# Mutations in a minibinder directed at MutT

The target was the DNA mismatch repair protein MutT from Candidatus Nomurabacteria bacterium.

Target sequence: MVEGERHKLKPCVGVMIWKEGKILLGKRKGSHGQGEYSMPGGHLEFQESFVDCATRETLEESGIKIENIKYLSTSTYCRHENRQDILIGLFADWKENEPKTYDHEKIGEWNWYSLDNLPSPLFYPSELIIDSYKTGKNFYDKE

Starting minibinder: HELTAAELEEERRESEQAASVVRQLIRFLRENPLDDSEPDRNNRRAFISFLRDYIKDYVDADEADELLKELEELQ

The two are predicted to dock like this:
């Protein structure tokens, strides 16, 4: 972007949720990144903390409850010419419930995957969060 | 072309959200000091530099000065 004009800022979270050595991913549908596998997540509401956002989005999208939510990473990326997203990557433990899809136009079936057998292709924001878990890197700048 | 009242209110809300995000990130950085390896130091420096620019770009000046001081205390 070379225009010098400010773009709307959209902070969002992605939540790497662990159950029995596996993480929760679902295949994206009808939206940005269609066909790619991503974690639960979404945009912060006004004055919402990262933890509250992760809890709300995970419950809304998959029906599961989580605990022990911890910060992993911040990444910058721009998927649209007029929007700068800041992605907050979080770690969480599964607490209860089986994952279900509540908006079948946005995401397909949720499944648990080991890091040794991840589905492909990964939604790039989710890939960065997984990398942060593996490497301990906490900041990812655009690209 | 001047901003409408609705556009000004939206900019104010965006500034407040940006400040809230920054405060949460500063809290995490303060509470989770990095191991002092060379790659980690460079990454933390880049992170702080990004936050400095982000504050300057998106947070209203009166609140930005406070956040910039807090950010510098992390170094």
């Amino acid at each position: 972007m070379v225009e010098g004009e400010r773009h709307k800022l959209k902070p969002c979270v992605g939540v790497m949720i662990w159950k029995e050595g596996k993480i929760l991913l679902g295949k994206r549908k009808g939206s940005h990144g269609q066909g790619e596998y991503s974690m639960p997540g979404g945009h912060l509401e006004f004055q919402e903390s990262f933890v509250d956002c992760a809890t709300r989005e995970t419950l809304e999208e998959s029906g599961i409850k989580i605990e022990n939510i911890k910060y992993l990473s911040t990444s910058t990326y721009c998927r649209h010419e007029n929007r700068q997203d800041i992605l907050i990557g979080l770690f969480a433990d599964w607490k209860e419930n089986e994952p279900k899809t509540y908006d079948h136009e946005k995401i397909g079936e949720w499944n648990w995957y080991s890091l040794d057998n991840l589905p492909s292709p990964l939604f790039y924001p989710s890939e960065l969060i997984i990398d942060s878990y593996k490497t301990g890197k906490n900041f990812y700048d655009k690209e | 072309h001047e901003l409408t009242a609705a556009e000004l209110e939206e900019e104010r809300r965006e500034s407040e959200q940006a400040a809230s995000v920054v405060r949460q990130l500063i809290r995490f950085l303060r509470e989770n000091p990095l191991d002092d390896s060379e790659p980690d130091r460079n990454n933390r420096r880049a992170f702080i530099s990004f936050l400095r620019d982000y504050i300057k770009d998106y947070v209203d000046a009166d609140e930005a000065d406070e956040l910039l001081k807090e950010l510098e205390e992390l170094q």

All structures and binding changes described here were predicted by a computational model, not observed in experiments.

## Step 1: E16I/F47Q

The E16I/F47Q variant was predicted to bind better than the starting design and became the baseline. In the binder's first helix, I16 kept the glutamate's contact with target F46 and also reached target Q47. In the second helix, binder Q47 still lay against target F139, but formed hydrogen bonds to target Y71 and T74, which phenylalanine could not do. A nonpolar group beside a ring and an amide beside hydroxyl-bearing residues were both plausible matches, and either could have supplied the gain.

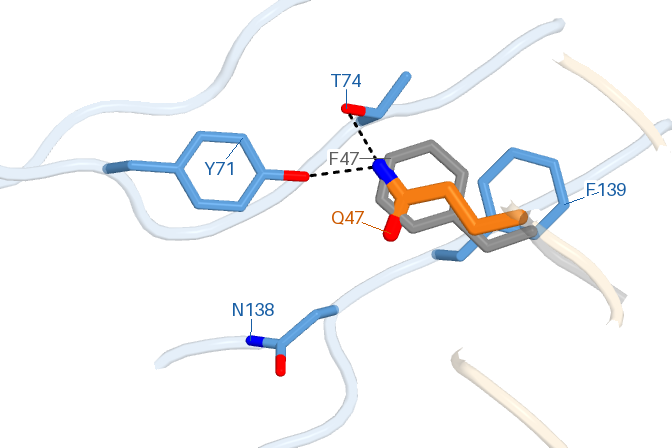
Binder F47Q beside target Y71, T74, N138 and F139, with the old side chain in gray, the new one in orange and target residues in blue. Only one of the repeated predictions is pictured each time, with dashes for its possible hydrogen bonds; only those that persist from model to model count as bonds in the text.

## Step 2: Q17S/F50I

With Q17S/F50I, predicted binding was far weaker, and the model could not place the binder reliably. In the baseline, binder Q17 touched target P11 and hydrogen-bonded to the backbone of target E45 and Q47, while binder F50 rested on target T76, I86 and F139. The smaller replacements may have fallen short of these partners, though their effects could not be separated. Neither was kept.

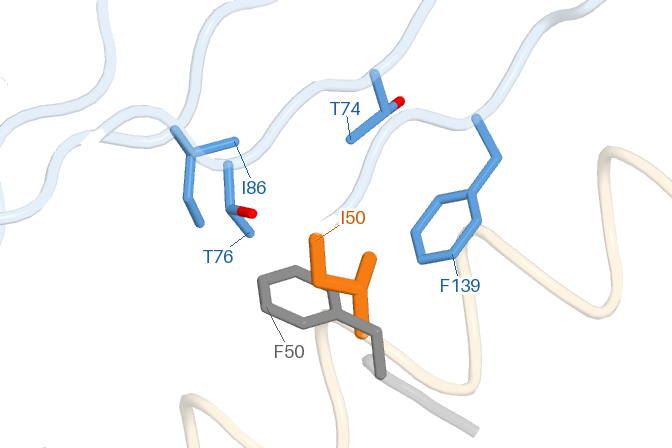
Binder F50I with target T74, T76, I86 and F139.

## Step 3: L3M/L25W

L3M/L25W was about level with the baseline by the score and was not adopted. Binder position 3, in a loop, had no lasting contact in either form. In the first helix, L25 had sat against target F50, Y71 and I88, whereas tryptophan met target T74 and I86 and hydrogen-bonded to T74. Neighbors adjusted: binder F28 gained target I88, and binder Y54 replaced binder F50 at target I86. The gains and losses appeared to cancel.

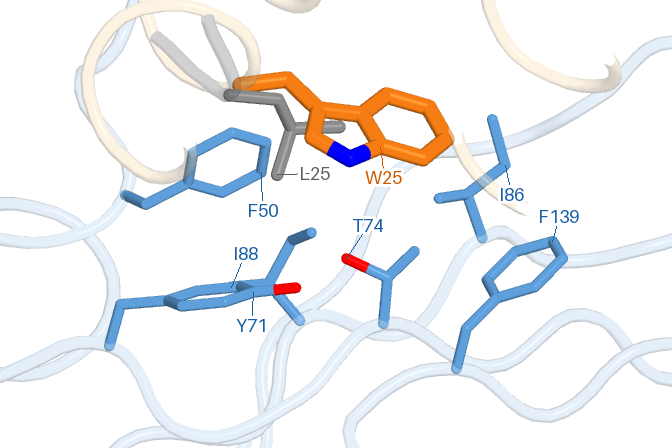
Binder L25W among target F50, Y71, T74, I86 and I88.

## Step 4: Q47L/Y58F

Predicted binding was essentially unchanged by Q47L/Y58F, so the baseline stood. Binder L47 gave up the hydrogen bonds to target Y71 and T74 but packed against T74 and F139. Farther along the second helix, Y58 had touched target R6 and L9 and bonded to the backbone of target H7; phenylalanine, lacking the hydroxyl, met target K8 instead. Nonpolar contact may have compensated for the missing bonds.

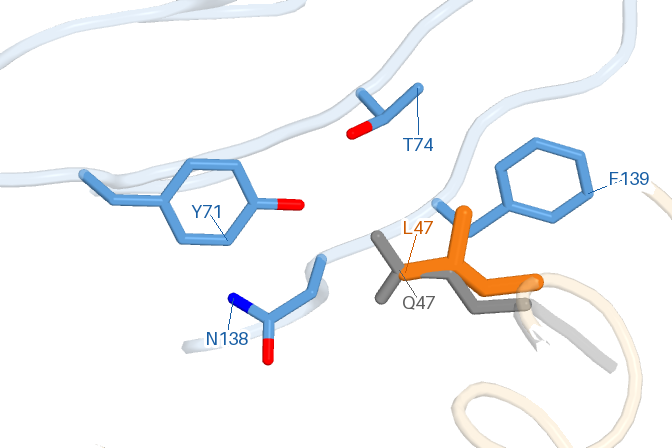
Binder Q47L with target Y71, T74, N138 and F139.

## Step 5: E10I/L25K

The E10I/L25K variant was far less likely to bind, by the model, and was discarded. No dependable arrangement of the complex emerged. Binder E10 had made no consistent contact, but L25 had occupied the hydrophobic patch of target F50, Y71 and I88. The cost of burying a charged lysine there was the likelier cause, although that mutation was not tested alone.

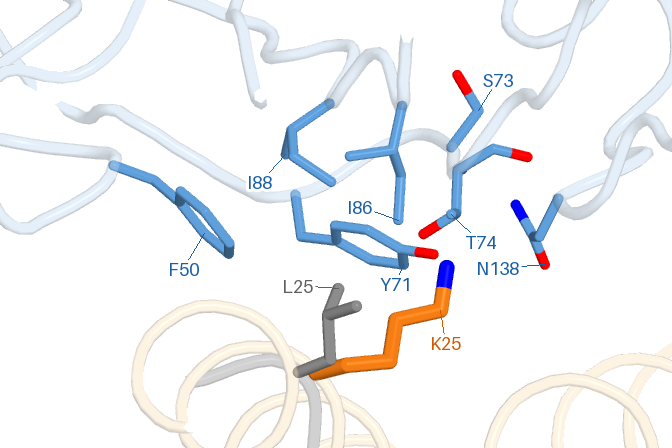
Binder L25K, laid onto the earlier design's pose, near target F50, Y71, T74 and I88.

## Step 6: E14D/L25Y

E14D/L25Y was inferior by the score and was not carried forward. In the first helix, binder E14 had only grazed target R6 and L9, while D14 formed a salt bridge with target K8. Binder Y25 left the leucine's hydrophobic partners to hydrogen-bond with target T74. Binder Q47 lost its own bond to T74, and binder N43 its bonds to the backbone of target N138 and F139. These losses together seemed to outweigh the new polar contacts.

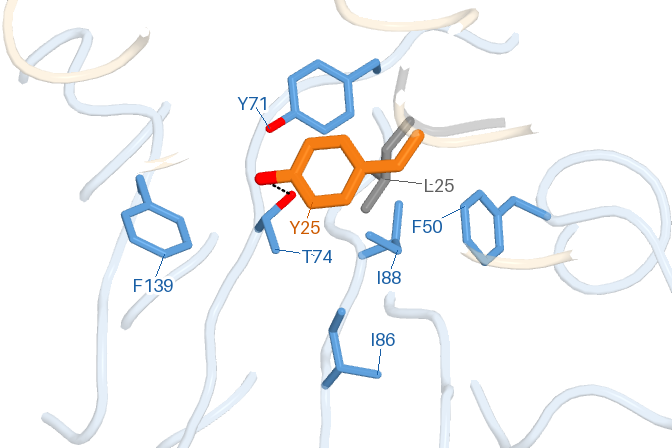
Binder L25Y with target F50, Y71, T74 and I88.

## Step 7: E10G/Q17M

The model rated E10G/Q17M about as likely to bind as the baseline, which was retained. Binder position 10 still had no regular partner. Binder M17 could not reproduce the glutamine's hydrogen bonds to the backbone of target E45 and Q47, but it kept target P11 and added L44. A long, flexible side chain could apparently serve here through packing as well.

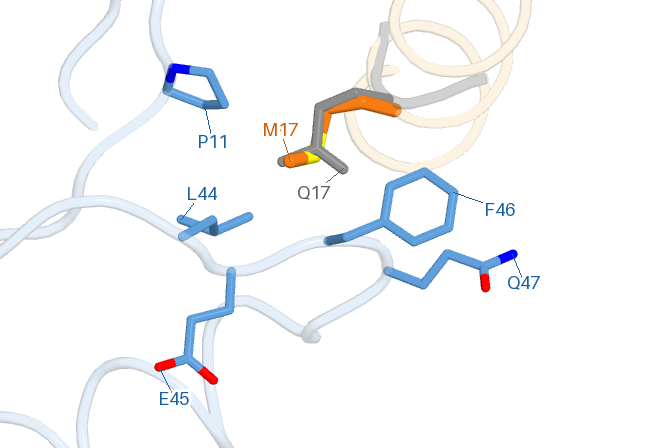
Binder Q17M beside target P11, L44, E45, F46 and Q47.

## Step 8: N43W/Q47V

N43W/Q47V was predicted to bind worse and was set aside. In the second helix, binder N43 had touched target F139 and hydrogen-bonded to the backbone of N138 and F139; tryptophan merely leaned on target K137 and N138. Binder V47 retained target F139 but, unlike glutamine or leucine, did not reach T74. Loss of anchoring at either position could have accounted for the decline.

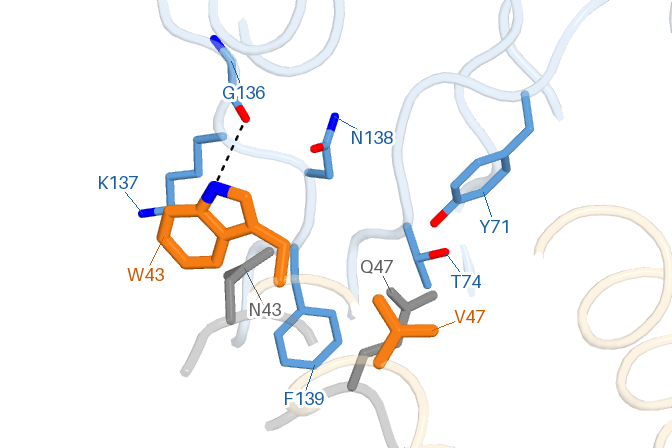
Binder N43W/Q47V with target Y71, T74, K137, N138 and F139.

## Step 9: F28M/Q47M

F28M/Q47M made no appreciable difference to predicted binding and was not kept. In the first helix, binder M28 touched target F50 and Y71, as the ring had. Binder M47 exchanged its hydrogen bonds for packing against target T74 while keeping F139, and binder L34 picked up target N138. As with leucine, spanning T74 and F139 seemed to matter more than the kind of contact.

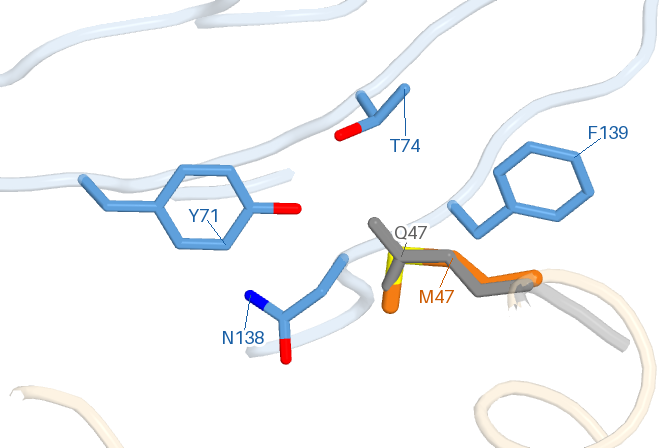
Binder Q47M facing target Y71, T74, N138 and F139.

## Step 10: E11R/S20N

E11R/S20N was superior by the score, and both first-helix mutations entered the baseline. Binder S20 had scarcely reached target Q47. The longer asparagine packed against it and hydrogen-bonded to the backbone of target E48, offering the most direct explanation. Binder position 11 had no persistent contact before or after, but a longer-range effect of its charge reversal could not be excluded.

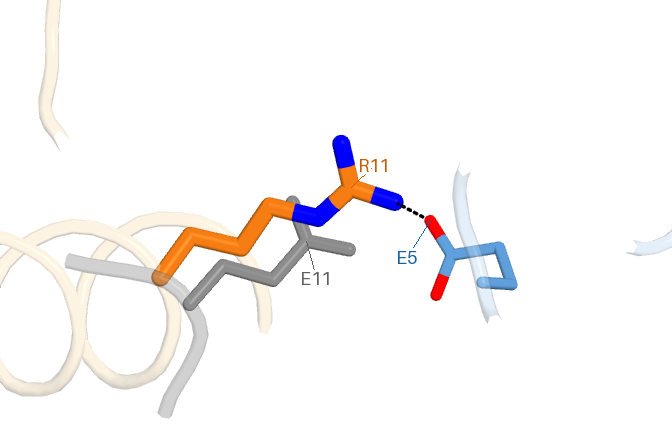
Binder E11R shown with target E5.

## Step 11: F28A/Y58H

Predicted binding was stronger with F28A/Y58H, which became the baseline. Binder H58 preserved the tyrosine's hydrogen bond to the backbone of target H7 and added packing against that residue. Binder F28 had touched target F50, Y71 and L90, whereas alanine kept only Y71. The compact histidine may have fitted the target better, or removing the phenyl ring may have eased crowding; the contacts did not settle which.

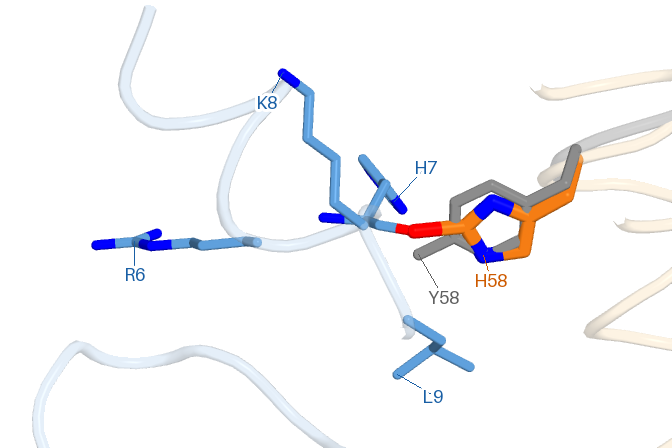
Binder Y58H alongside target R6, H7, K8 and L9.

## Step 12: Q24R/F50P

Q24R/F50P was far inferior by the score and was dropped, with no trustworthy bound structure. In the first helix, binder Q24 had hydrogen-bonded to the backbone of target E48 and F50, an arrangement that a longer, charged arginine might not reproduce. Proline at binder position 50 removed the ring covering target T76, I86 and F139 and probably strained the second helix. Either mutation might have sufficed.

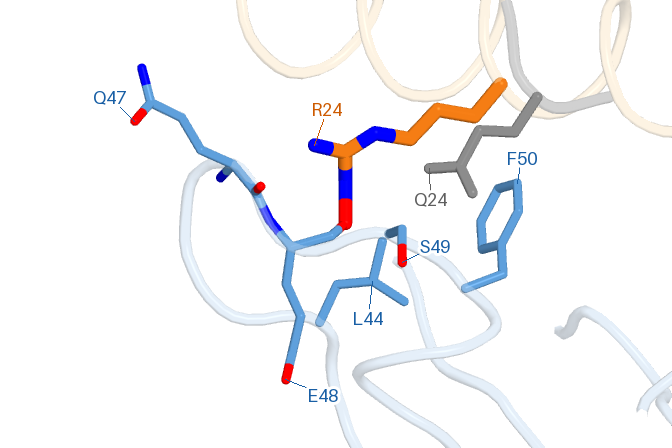
Binder Q24R with target L44, Q47, E48, S49 and F50.

## Step 13: Q17L/L25Y

The Q17L/L25Y variant was predicted to bind much worse, leaving the baseline in place. Binder L17 touched target P11 but lacked the glutamine's backbone hydrogen bonds and its contact with target F46. Binder Y25 again bonded to target T74, while binder Q47 lost its bond there and binder N43 its bond to target F139. The drop was larger than in step 6, suggesting that branched leucine suited position 17 less well than methionine had, though the backgrounds differed.

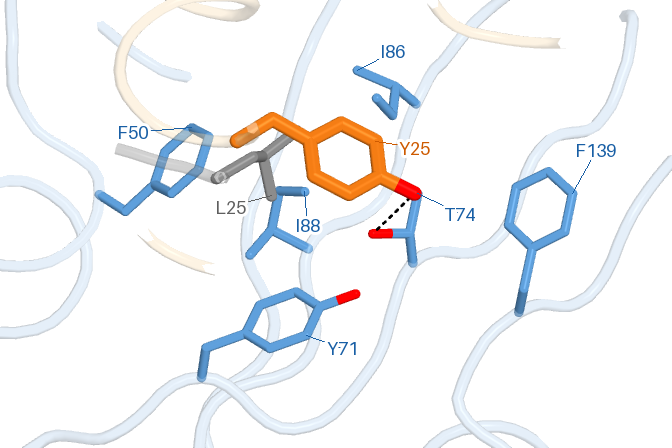
Binder L25Y near target F50, Y71, T74, I86 and F139.

## Step 14: R13V/E14Q

By the score, R13V/E14Q was roughly equivalent to the baseline, and it was not adopted. In the first helix, binder V13 lay against target F46 as arginine had, suggesting that this contact needed no charge. Binder E14, which in this baseline formed a salt bridge with target K8, gave way to a glutamine bonded to the backbone of target L9. Binder H58 also gained contact with L9, and the exchange seemed an even one.

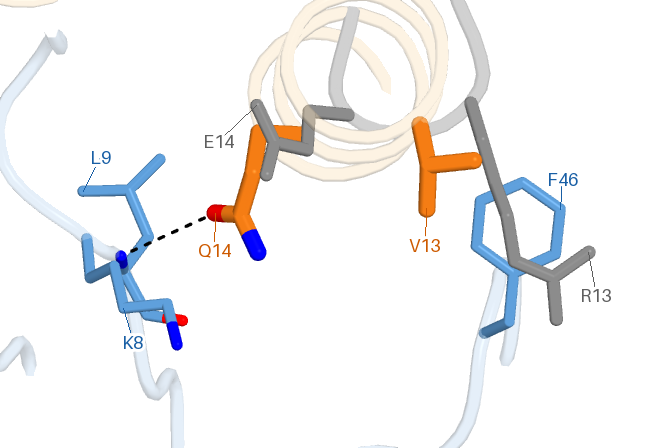
Binder R13V/E14Q with target K8, L9 and F46.

## Step 15: L25Y/H58R

L25Y/H58R was less likely to bind, by the model, and was rejected. Binder R58 only brushed target residues R6 to L9, losing the histidine's bond to the H7 backbone. Binder Y25 once more traded the hydrophobic patch for target T74, and binder Q47 lost its bond to that threonine. The repetition cast suspicion on tyrosine, but the contacts explained it incompletely: tryptophan had also left the patch, and L47 and M47 had forgone the bond, without a net penalty.

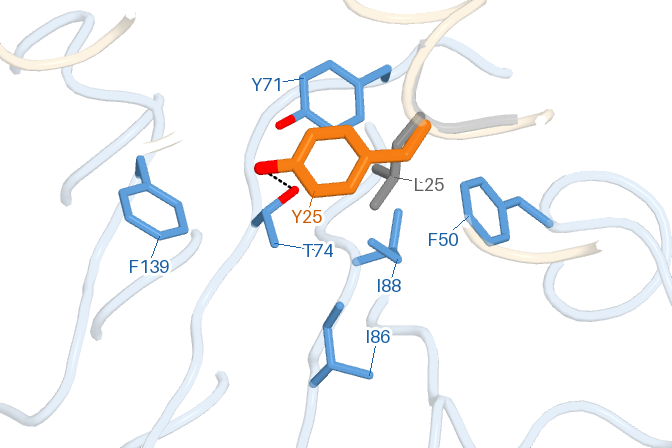
Binder L25Y amid target F50, Y71, T74, I86 and I88.

## Step 16: I16H/N43M

Predicted binding became much weaker with I16H/N43M, and the baseline was retained. The binder's position was too uncertain for new contacts to be read. Histidine put a more polar group where binder I16 had met target F46 and Q47, and methionine lacked the amide suited to binder N43's bond with the backbone of target F139. Both helices may thus have been loosened at once.

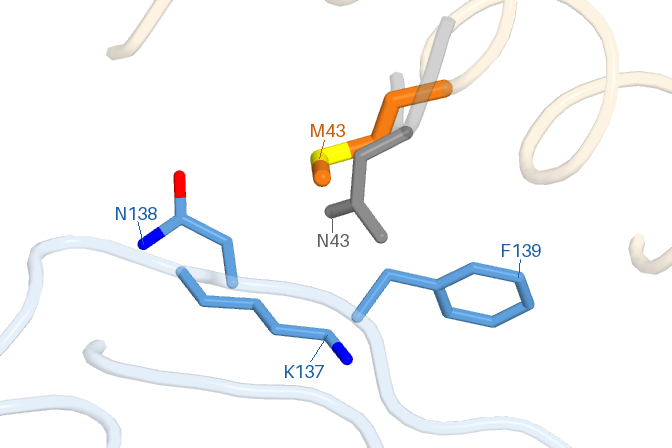
Binder N43M with target K137, N138 and F139.

## Step 17: Q24Y/R44W

Q24Y/R44W was predicted to bind worse and was not kept. Binder position 44, in the second helix, made no sustained contact in either form. Binder Y24 packed against target F50 and Y71 but forfeited the backbone bonds to target E48 and F50. Nearby, binder I16 lost target Q47, and binder Q17 lost target F46 and its bond to target Q47. The ring appeared to disturb the first helix's fit along this target loop.

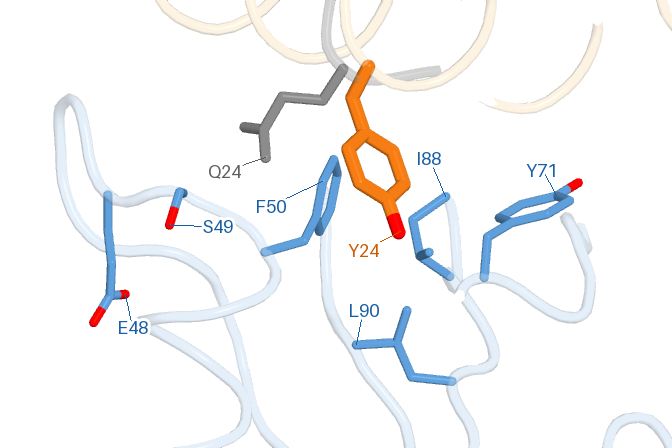
Binder Q24Y beside target E48, S49, F50 and Y71.

## Step 18: H1M/Q24F

H1M/Q24F was inferior by the score, and the baseline stayed. The binder's first residue had no stable partner before or after. Binder F24 reached target F50, Y71 and I88, but the glutamine's backbone bonds vanished, and binder I16 and Q17 again lost contacts with the loop. Binder R11 also came near the like-charged target R6. Together with step 17, this suggested that aromatic packing could not replace the amide at position 24.

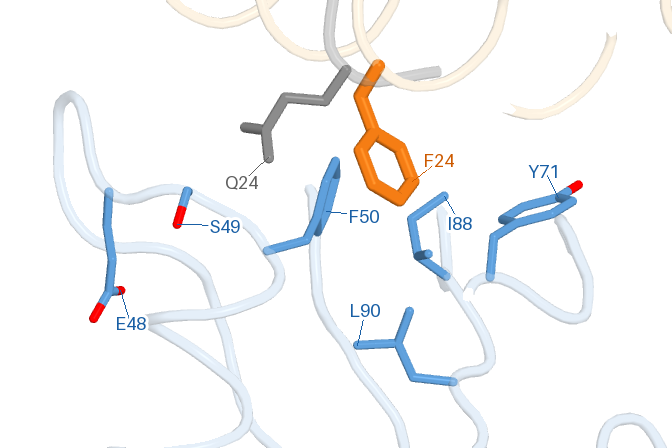
Binder Q24F with target E48, S49, F50, Y71 and I88.

## Step 19: R13S/N20L

With R13S/N20L, predicted binding was weaker, and neither mutation was retained. Binder S13 still touched target F46. Binder L20 kept its contact with target Q47 but lost the bond to the E48 backbone; binder Q24 also lost its bond to E48, and binder Q17 its contact with F46. Asparagine may have supported a shared network of hydrogen bonds, although a cost from the small serine remained possible.

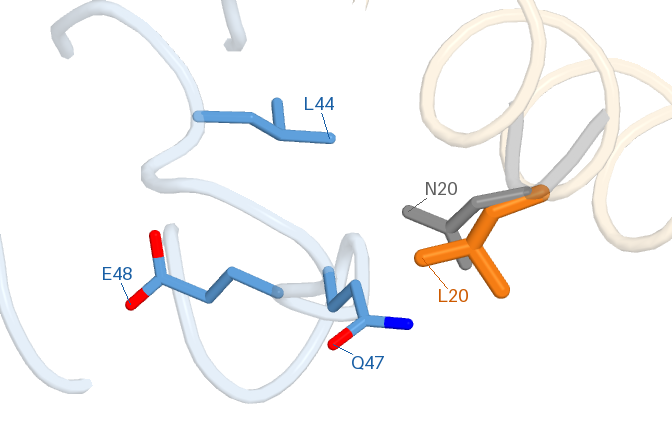
Binder N20L near target L44, Q47 and E48.

## The resulting design

The best design was the baseline established in step 11. It carried E11R/E16I/S20N/F28A/F47Q/Y58H and was predicted to bind far better than the starting minibinder, with a confidently modelled interface.

Final sequence: HELTAAELEERRRESIQAANVVRQLIRALRENPLDDSEPDRNNRRAQISFLRDYIKDHVDADEADELLKELEELQ

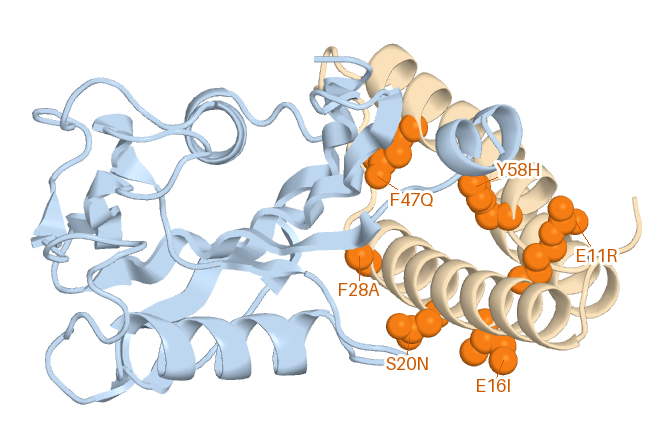
The whole final complex, with the target in pale blue, the binder in pale orange and side chains that differ from the start as orange spheres.

## What the predictions favored

Along the binder's first helix, the predictions favored amides able to hydrogen-bond with the backbone of the target stretch from E45 to F50. Binder Q17, N20 and Q24 filled this role. Every variant that replaced Q24 or N20 fared worse, while position 17 tolerated methionine. Nonpolar residues accompanied the amides: binder I16 against target F46 and Q47, binder V21 against target P11 and F50, and binder L25 against target F50, Y71 and I88. Alanine sufficed at position 28, and positions 13 and 14 accepted uncharged replacements.

On the second helix, the favored design gathered binder N43, A46, Q47 and F50 around target F139. Position 43 carried an amide for the target backbone, position 50 an aromatic ring, and position 47 a side chain long enough to reach target T74, whether glutamine, leucine or methionine. Beyond them, binder Y54 met target L9, and binder H58 engaged target H7.

Because mutations came in pairs, the cautions remained inferences. The predictions argued against lysine or tyrosine at binder position 25, aromatic rings or arginine at 24, leucine at 20, serine or leucine at 17, and isoleucine or proline at 50. They also disfavored variants that gave up the backbone-binding asparagine at 43 for a larger hydrophobic side chain.